# An antibody Fv against a GFA family protein

The surface covered by the binder was made up of loops, neighbouring strands and a short helical stretch of a GFA family protein from Pseudomonadaceae. Every structure and effect described here was predicted, and none rests on a binding measurement.

Target sequence: MAESYRGACHCGLVRFEVSCMPTEVLRCHCAYCRRKGVLWHAITEAQLCIRSGKEHLREYRFGTLKARHYFCQGCGVSTFSRPAVLPESWVVNLMCVDDLQLQRIENTNSTVLH

Starting Fv: VH: EVQLQQSGPELVQPGASVKISCKTSGYTERVYFIHWVKQSHGKSLEWIGGINRIIDLISYKQSFKDKATLTVDKSSSTAYMELNSLTSEDSAVYYCATDDLQYWGQGTLVTVSA VL: DILLTQSPAILSVSPGERVSFSCRASQSTDTFLHWFQQRINGSPRLLIEYNDELASGIPSRFSGSGSGTDFTLTINSVESEDIADYYCQQEDNLRLTFGSGTKLEIK

The predicted pose of the binder on its target:
């Protein structure tokens, strides 16, 4: 049984859970993601539950306008996004997820996107 | 594990003010809000308001907007609630609690003498 | 603000019985309902979070159910230590509301 992992922005207005053990880090070096410094992990629609603060999320789009990036309006932290390729799925900012051994995960399995 | 330690009981005169403290200790990384709750003897729980410890955000129940003032001292991890213009109707136990009301203080008895 | 109506005000049952507590919200929201226990002279204790998730350290005899406006807390086999007041609670736009409470008595 997969355990649930809690996540939040910096100020706690947006709180969520991921119902899977993250096993892979996706690094994106596009102009936007590079400036945010986010480590992504792809999950299904069902694996993300927004526990609080959906009304405090703001959406950002650019370029082709297909990707939908969400950030907390209170502190500006990027939380999760809808990738352009699979708009019904999520990529989660693993830097927001508690109790992860991120360096170990990245050393074991990482993918770089350009 | 988070612990909330409240200041001790108060016996005060009508018309006076009282300031109750709530010190947070332990694993406080995910403590974003401190909420305050009133319970008069034999009565139900009544939410007073909540204050975010990270950003300048305070929410009050309408009936308490002119009665209670919430503040936070970031350097000491201590939240405060000041009650003004006390009457006998303010005699109660007052609790502080963390996000999602998972951790609670021990309560502070305020008695307003006749 | 949301009103949370709990019924009945008092439940009186024998040890080992199944008991259910009702909480009705005045309107449906995007948020979740939580349940608390408060023993005499004690601070409130979280039992069920997010409608139906058992809080850490809570015995499995407690369960929650419901969605929308109608929510239920159930104890499948009441024990003497369950003598307490029970409250439902919900948040809407940074404002919290507690229900009026249900007192559980053990015969």
């Amino acid at each position: 049984m997969a355990e649930s992992y809690r996540g939040a922005c910096h100020c706690g207005l947006v709180r969520f859970e991921v119902s899977c053990m993250p096993t892979e880090v996706l690094r994106c070096h596009c102009a936007y993601c590079r400036r945010k410094g986010v480590l992504w992990h792809a999950i299904t629609e069902a694996q993300l539950c927004i526990r609080s603060g959906k009304e405090h999320l703001r959406e950002y789009r650019f370029g082709t306008l297909k990707a939908r990036h969400y950030f907390c309006q209170g502190c500006g932290v990027s939380t999760f996004s809808r990738p352009a390729v699979l708009p019904e799925s999520w990529v989660v900012n693993l830097m927001c997820v508690d109790d992860l051994q991120l360096q170990r995960i990245e050393n074991t399995n990482s993918t770089v996107l350009h | 594990e988070v612990q909330l330690q409240q200041s001790g009981p108060e016996l005060v005169q009508p018309g006076a003010s009282v300031k109750i403290s709530c010190k947070t200790s332990g694993y406080t990384e995910r403590v974003y809000f401190i909420h305050w709750v009133k319970q008069s003897h034999g009565k139900s729980l009544e939410w007073i308001g909540g204050i975010n410890r990270i950003i300048d955000l305070i929410s009050y129940k309408q009936s308490f907007k002119d009665k209670a003032t919430l503040t936070v001292d970031k350097s000491s991890s201590t939240a405060y609630m000041e009650l003004n213009s006390l009457t006998s109707e303010d005699s109660a136990v007052y609790y502080c609690a963390t996000d999602d009301l998972q951790y609670w203080g021990q309560g502070t008895l305020v008695t307003v003498s006749a | 603000d949301i009103l949370l109506t709990q019924s009945p005000a008092i439940l009186s049952v024998s040890p080992g019985e199944r008991v259910s507590f009702s909480c009705r919200a005045s309107q449906s929201t995007d948020t979740f309902l939580h349940w608390f226990q408060q023993r005499i002279n004690g601070s409130p204790r979280l039992l069920i979070e997010y409608n139906d998730e058992l809080a850490s350290g809570i015995p499995s005899r407690f369960s929650g159910s419901g969605s929308g406006t109608d929510f239920t807390l159930t104890i499948n086999s009441v024990e003497s230590e369950d003598i307490a007041d029970y409250y439902c609670q919900q948040e809407d736009n940074l404002r919290l509301t507690f229900g009026s409470g249900t007192k559980l008595e053990i015969k």

Binder residues carry the prefix H: (heavy chain) or L: (light chain), and unprefixed residues belong to the target. Numbering is sequential along each chain and follows no antibody scheme.

In the starting model, the heavy chain covered the loop from His10 to Leu13 and formed salt bridges with Arg15 and Asp98, while the light chain met Arg6, Arg51 and Leu13. A script chose the substitutions, and each design was built on and compared with the best so far, termed the incumbent.

## The charged sites at Asp98, Arg51 and Arg15

Design 1, combining H:Arg30→Ile, L:Phe32→Ile and L:Tyr50→Asp, was likely a large setback. H:Arg30 of CDR-H1 had formed a salt bridge with Asp98, and both light-chain rings had rested against Arg51. The variant could not be placed reliably on the target. Losing the charge pair and the flat surfaces that suit a guanidinium group may both have contributed.

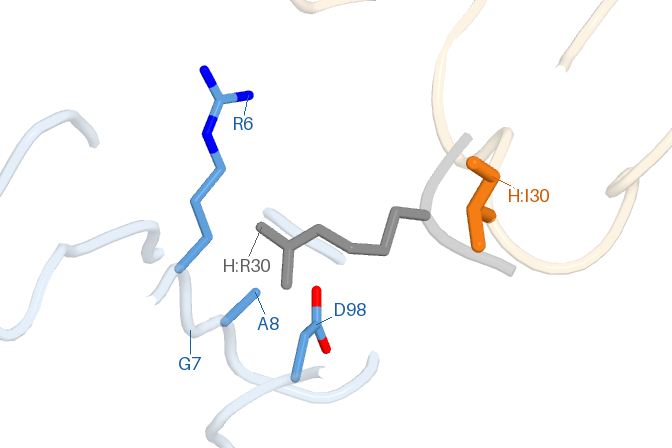
H:Arg30→Ile laid onto the incumbent's pose near Arg6 and Asp98, with the old side chain gray, the new one orange and target residues blue. The close-ups each come from a single predicted structure, whose polar contacts are dashed; the text counts only contacts that most of the models share.

With H:Arg30→Asn and L:Phe32→Tyr, design 2 was predicted to bind about as strongly as the incumbent. Asparagine replaced the salt bridge to Asp98 with a hydrogen bond, and tyrosine lay against Arg51 as phenylalanine had. Each apparently preserved enough of the original chemistry, but the starting design remained the incumbent.

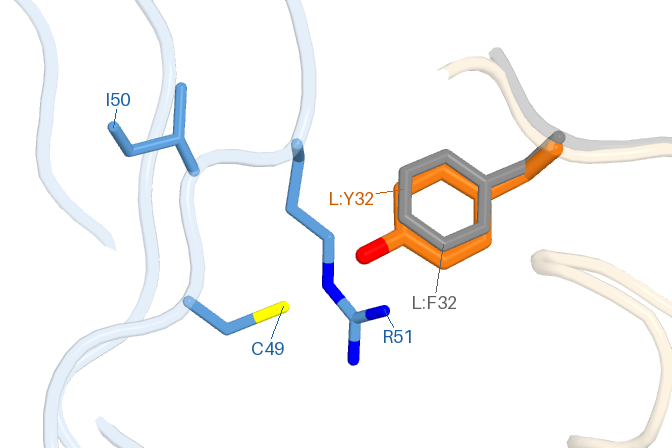
L:Phe32→Tyr beside Cys49, Ile50 and Arg51.

For design 3, carrying H:Asp100→Glu and L:Asn93→Arg, binding was expected to be stronger than the incumbent's. The glutamate in CDR-H3 kept the salt bridge to Arg15, and the arginine in CDR-L3 only grazed Glu55, as asparagine had. A longer acid or a better charge match near Glu55 may have helped, but the unchanged contacts did not explain the gain. This design became the incumbent.

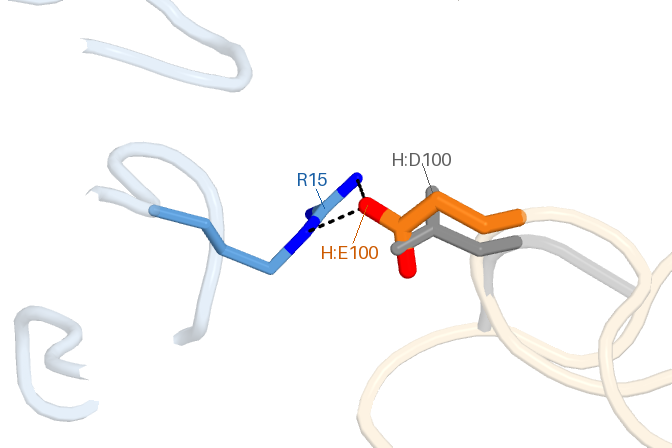
H:Asp100→Glu beside Arg15.

In design 4, L:Phe32→Val with L:Arg93→Leu strongly disfavored predicted binding. No dependable complex emerged, and both were discarded. Valine, like isoleucine earlier, offered Arg51 no aromatic face, while leucine removed the positive charge near Glu55. Their effects could not be separated.

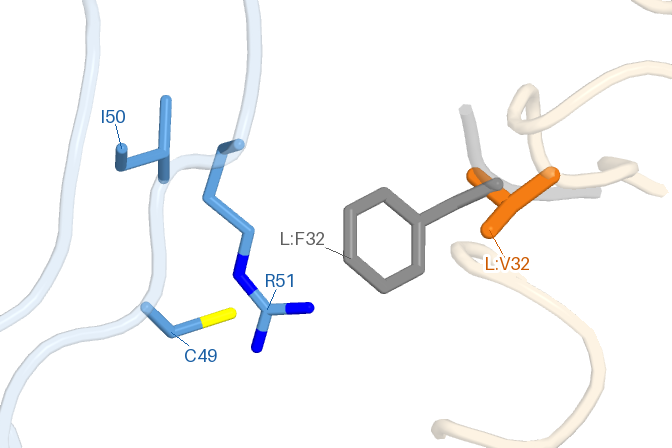
L:Phe32→Val beside Cys49, Ile50 and Arg51.

Versus the incumbent, design 5, with H:Arg30→Ser, L:Tyr50→Glu and L:Glu53→Asn, was probably a much weaker binder. Its placement was uncertain. In the incumbent, H:Arg30 paired with both Asp98 and Asp99, which serine may have been too short to reach. CDR-L2 gave up its ring against Arg51 and the salt bridge from L:Glu53 to that residue. Neither a new acid at L:50 nor removal of the like charge near Glu17 evidently compensated.

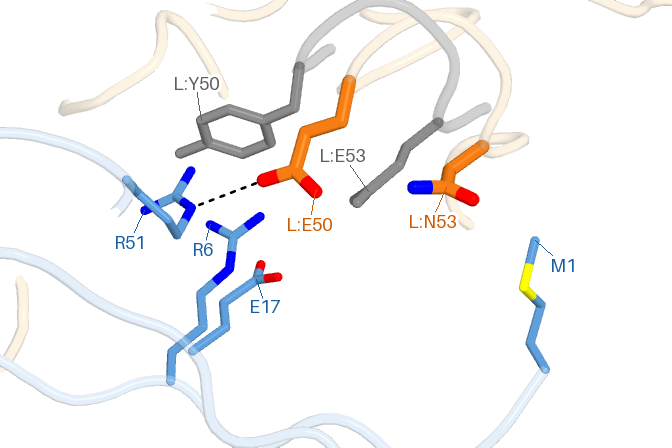
L:Tyr50→Glu and L:Glu53→Asn with Arg6, Glu17 and Arg51.

## The Cys11 loop and the interface margins

The predicted effect on affinity of H:Ile54→Leu, H:Leu57→Pro and H:Asp99→Asn, in design 6, was severely detrimental. In CDR-H2, H:Ile54 had covered His10 and Cys11 and H:Leu57 had met Leu13, whereas H:Asp99 had only brushed Arg15. Altered branching or proline's backbone constraint could have disturbed this fit, but no credible complex was obtained to show how.

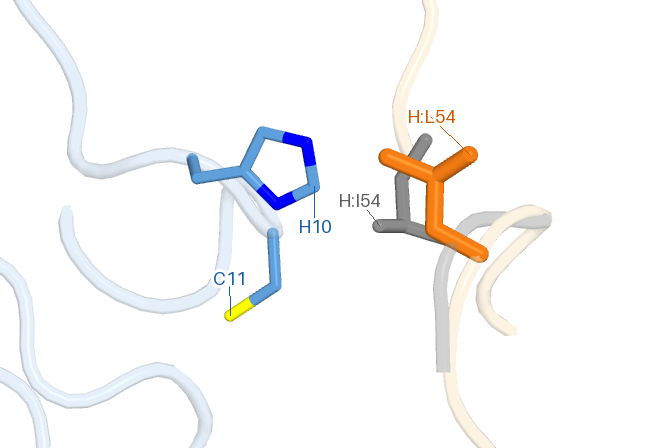
H:Ile54→Leu beside His10 and Cys11.

Design 7, pairing L:Asp30→Pro with L:Phe32→Lys, was likely a setback. These CDR-L1 positions had marginally contacted Lys54 and leaned on Arg51, respectively, and neither new residue held a steady contact. Lysine was plausibly a poor neighbour for the positive Arg51. Elsewhere, the L:Glu49 salt bridge to Arg6 disappeared, H:Tyr27 gained a hydrogen bond to Asp99, and H:Glu29 approached the like-charged Asp98. Design 3 was retained.

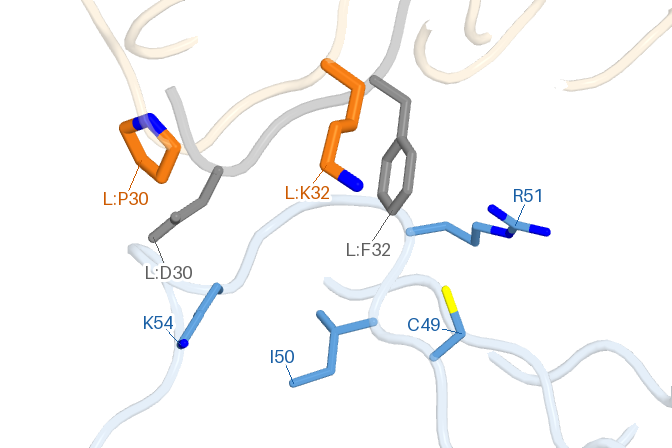
L:Phe32→Lys and L:Asp30→Pro near Arg51 and Lys54.

Given H:Arg30→Ile, H:Tyr32→Phe and L:Leu94→Pro, design 8 was predicted to bind far less strongly. Its orientation on the target was unresolved. Isoleucine again left the aspartates without their partner, H:Tyr32 lost the hydroxyl from a ring that had spanned Ala8, Cys11, Gly12 and Arg15, and proline replaced a leucine that had met Leu13. Any of these could have been responsible.

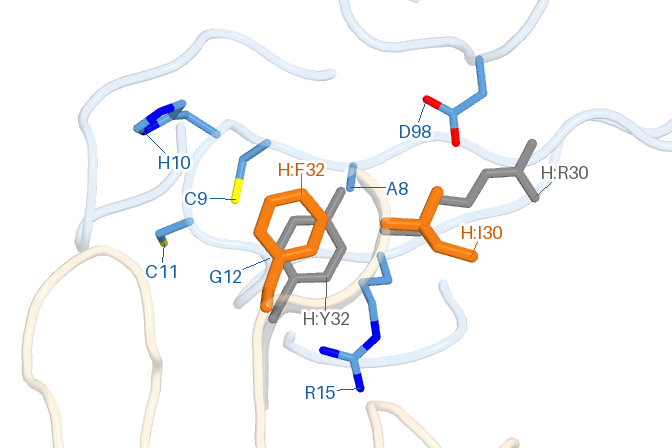
H:Tyr32→Phe and H:Arg30→Ile laid onto the incumbent's pose near Cys11, Gly12, Arg15 and Asp98.

For design 9, with H:Tyr32→Trp and H:Phe33→Val, much weaker binding was expected. The model found no trustworthy arrangement. Tryptophan may have been too bulky for the close approach to Cys11 and Gly12, and valine too small to cover Leu13 as phenylalanine had.

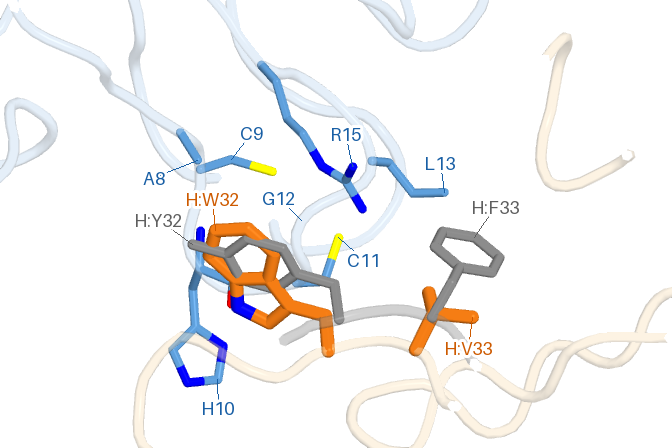
H:Tyr32→Trp and H:Phe33→Val beside Cys11, Gly12, Leu13 and Arg15.

## The surfaces around Leu13 and Arg6

H:Phe33→Tyr with the framework substitution L:Glu49→Gln, in design 10, strongly disfavored predicted binding. Although both were conservative, the complex could not be modelled with confidence. Tyrosine added a hydroxyl to the ring that had met the nonpolar Leu13, and glutamine removed the charge that had paired with Arg6.

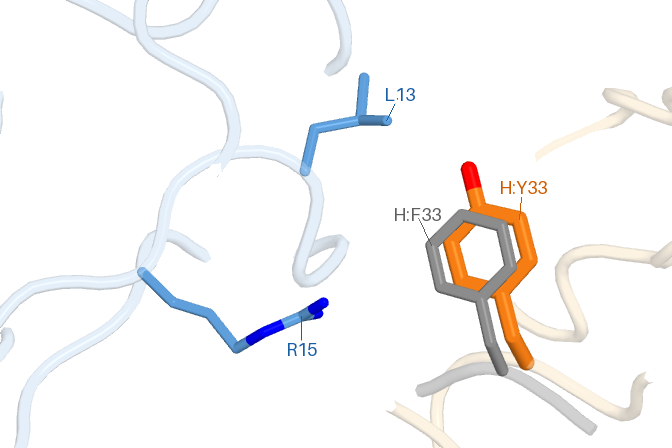
H:Phe33→Tyr beside Leu13 and Arg15.

Versus the incumbent, design 11, bearing H:Asp99→Leu and L:Leu94→Gly, was probably by far the weaker binder. It too lacked a reliable placement. Leucine put a hydrophobic group at the fringe of Arg15, while glycine removed the side chain that had met Leu13 and may have loosened CDR-L3.

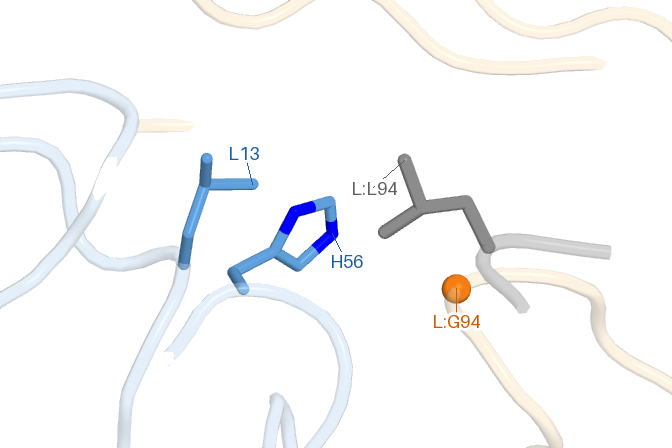
L:Leu94→Gly near Leu13 and His56.

In design 12, the predicted effect of H:Phe33→Tyr and L:Tyr50→Glu on affinity was strongly detrimental. The former contacts with Leu13 and Arg51 gave way to an unresolved complex. Both substitutions had now fared badly with different partners, casting suspicion on each without isolating either. Design 3 stayed in place.

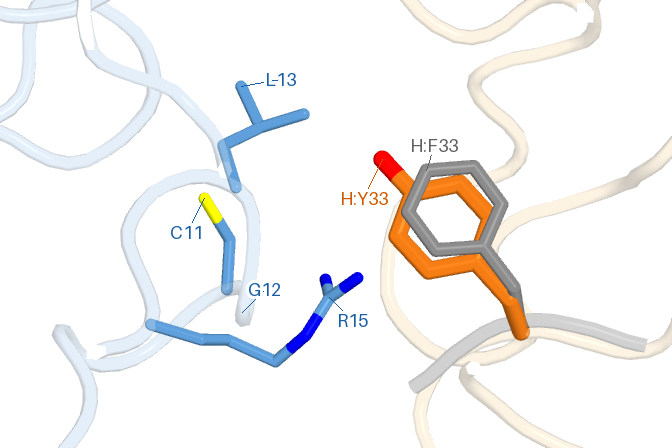
H:Phe33→Tyr laid onto the incumbent's pose near Cys11, Gly12, Leu13 and Arg15.

Design 13, combining H:Arg30→Lys, H:Asp99→Asn and L:Glu49→Trp, was likely an improvement. Lysine preserved the salt bridges to Asp98 and Asp99, and asparagine remained peripheral to Arg15. Tryptophan exchanged the salt bridge to Arg6 for contact through its ring, while L:Glu53 gained a salt bridge to that arginine. Arg6 thus had both an aromatic and an acidic partner, a plausible but unisolated source of the gain. All three substitutions entered the new incumbent, suggesting that H:Asp99→Asn alone had not accounted for the result of design 6.

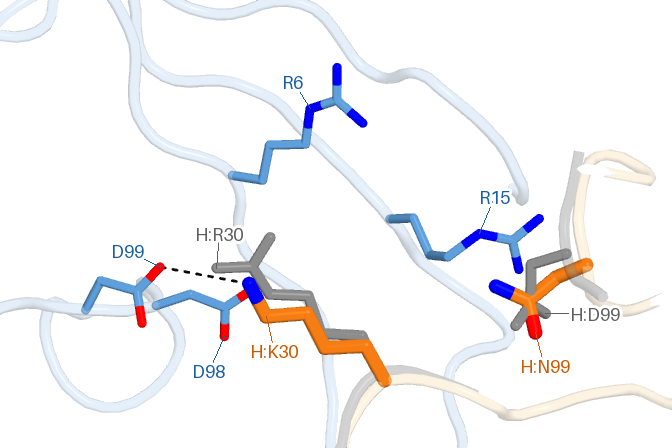
H:Arg30→Lys and H:Asp99→Asn with the target's Arg15, Asp98 and Asp99.

With H:Asp56→Gly and L:Leu94→Met, design 14 was predicted to bind more strongly. Position H:56 in CDR-H2 had no stable contact before or after. L:Leu94 had by then touched both Leu13 and His56, and methionine kept only His56. Nearby, L:Glu91 gained a hydrogen bond to Ser52 and L:Arg93 settled against Glu55. The flexible methionine may have let CDR-L3 seat better, although an indirect effect of the glycine could not be excluded. Both were carried forward.

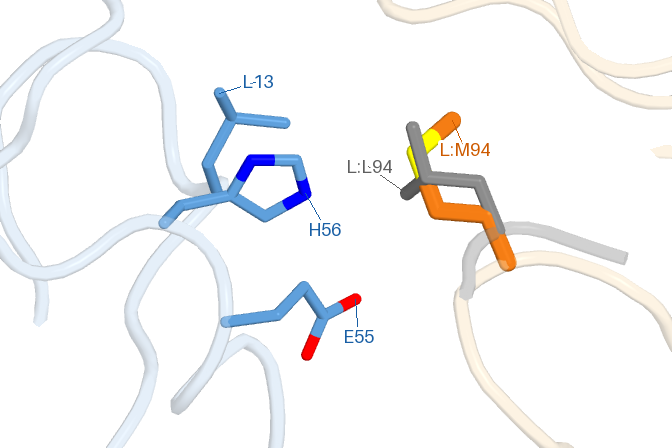
L:Leu94→Met near Leu13, Glu55 and His56.

For design 15, with H:Tyr32→Phe and H:Phe33→Arg, binding was expected to be far weaker than the incumbent's. No convincing complex was found. The ring over Cys11 and Gly12 again lost its hydroxyl, and a charged side chain replaced the nonpolar partner of Leu13, a likely mismatch.

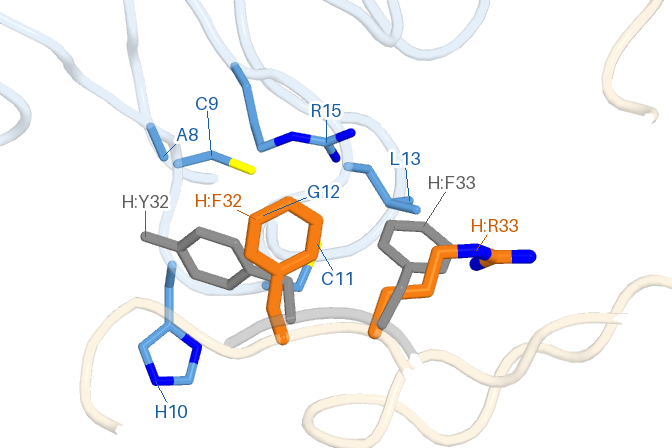
H:Tyr32→Phe and H:Phe33→Arg laid onto the incumbent's pose near Cys11, Gly12, Leu13 and Arg15.

## The interface as a whole

Design 14 was the best overall and was predicted to bind far better than the start, although its interface was modelled with only moderate confidence. It carried H:Arg30→Lys, H:Asp56→Gly, H:Asp99→Asn, H:Asp100→Glu, L:Glu49→Trp, L:Asn93→Arg and L:Leu94→Met.

Final Fv: VH: EVQLQQSGPELVQPGASVKISCKTSGYTEKVYFIHWVKQSHGKSLEWIGGINRIIGLISYKQSFKDKATLTVDKSSSTAYMELNSLTSEDSAVYYCATNELQYWGQGTLVTVSA VL: DILLTQSPAILSVSPGERVSFSCRASQSTDTFLHWFQQRINGSPRLLIWYNDELASGIPSRFSGSGSGTDFTLTINSVESEDIADYYCQQEDRMRLTFGSGTKLEIK

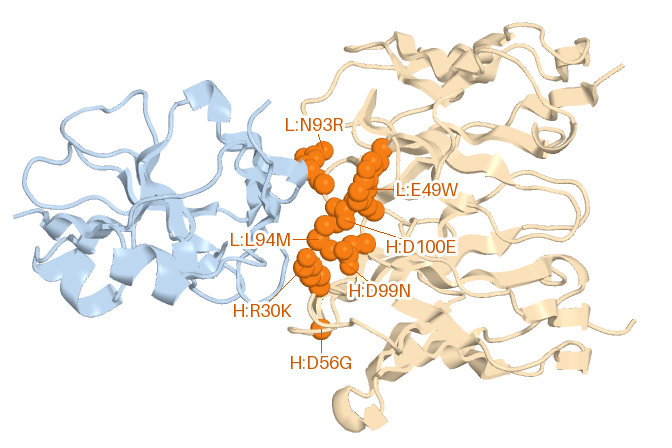
The final complex, with the target pale blue, the binder pale orange and side chains differing from the start as orange spheres.

Because substitutions always came in groups, preferences at single positions remained inferences. Over the Cys11 loop, the predictions favored keeping H:Tyr32 and a nonpolar cover of H:Phe33, H:Ile54, H:Ile55 and H:Leu57, with H:Asn52 hydrogen-bonded to the Cys11 backbone. H:Ile55 and H:Asn52 were never varied.

At the arginines, they favored aromatic rings supported by acids: L:Phe32 (or tyrosine) and L:Tyr50 against Arg51, L:Trp49 against Arg6, and L:Glu53 pairing with both. Arg15 was matched by H:Glu100, and the target's Asp98 and Asp99 by a long basic residue at H:30, where asparagine also appeared tolerable. Around Ser52, Glu55 and His56, the preferred set was L:Glu91, L:Arg93 and L:Met94.

The predictions argued against replacing H:Tyr32 or H:Phe33, even with another aromatic, and against trading the rings at Arg51 for aliphatic or charged side chains. They likewise disfavored designs with isoleucine or serine at H:30, proline at H:57, or proline or glycine at L:94.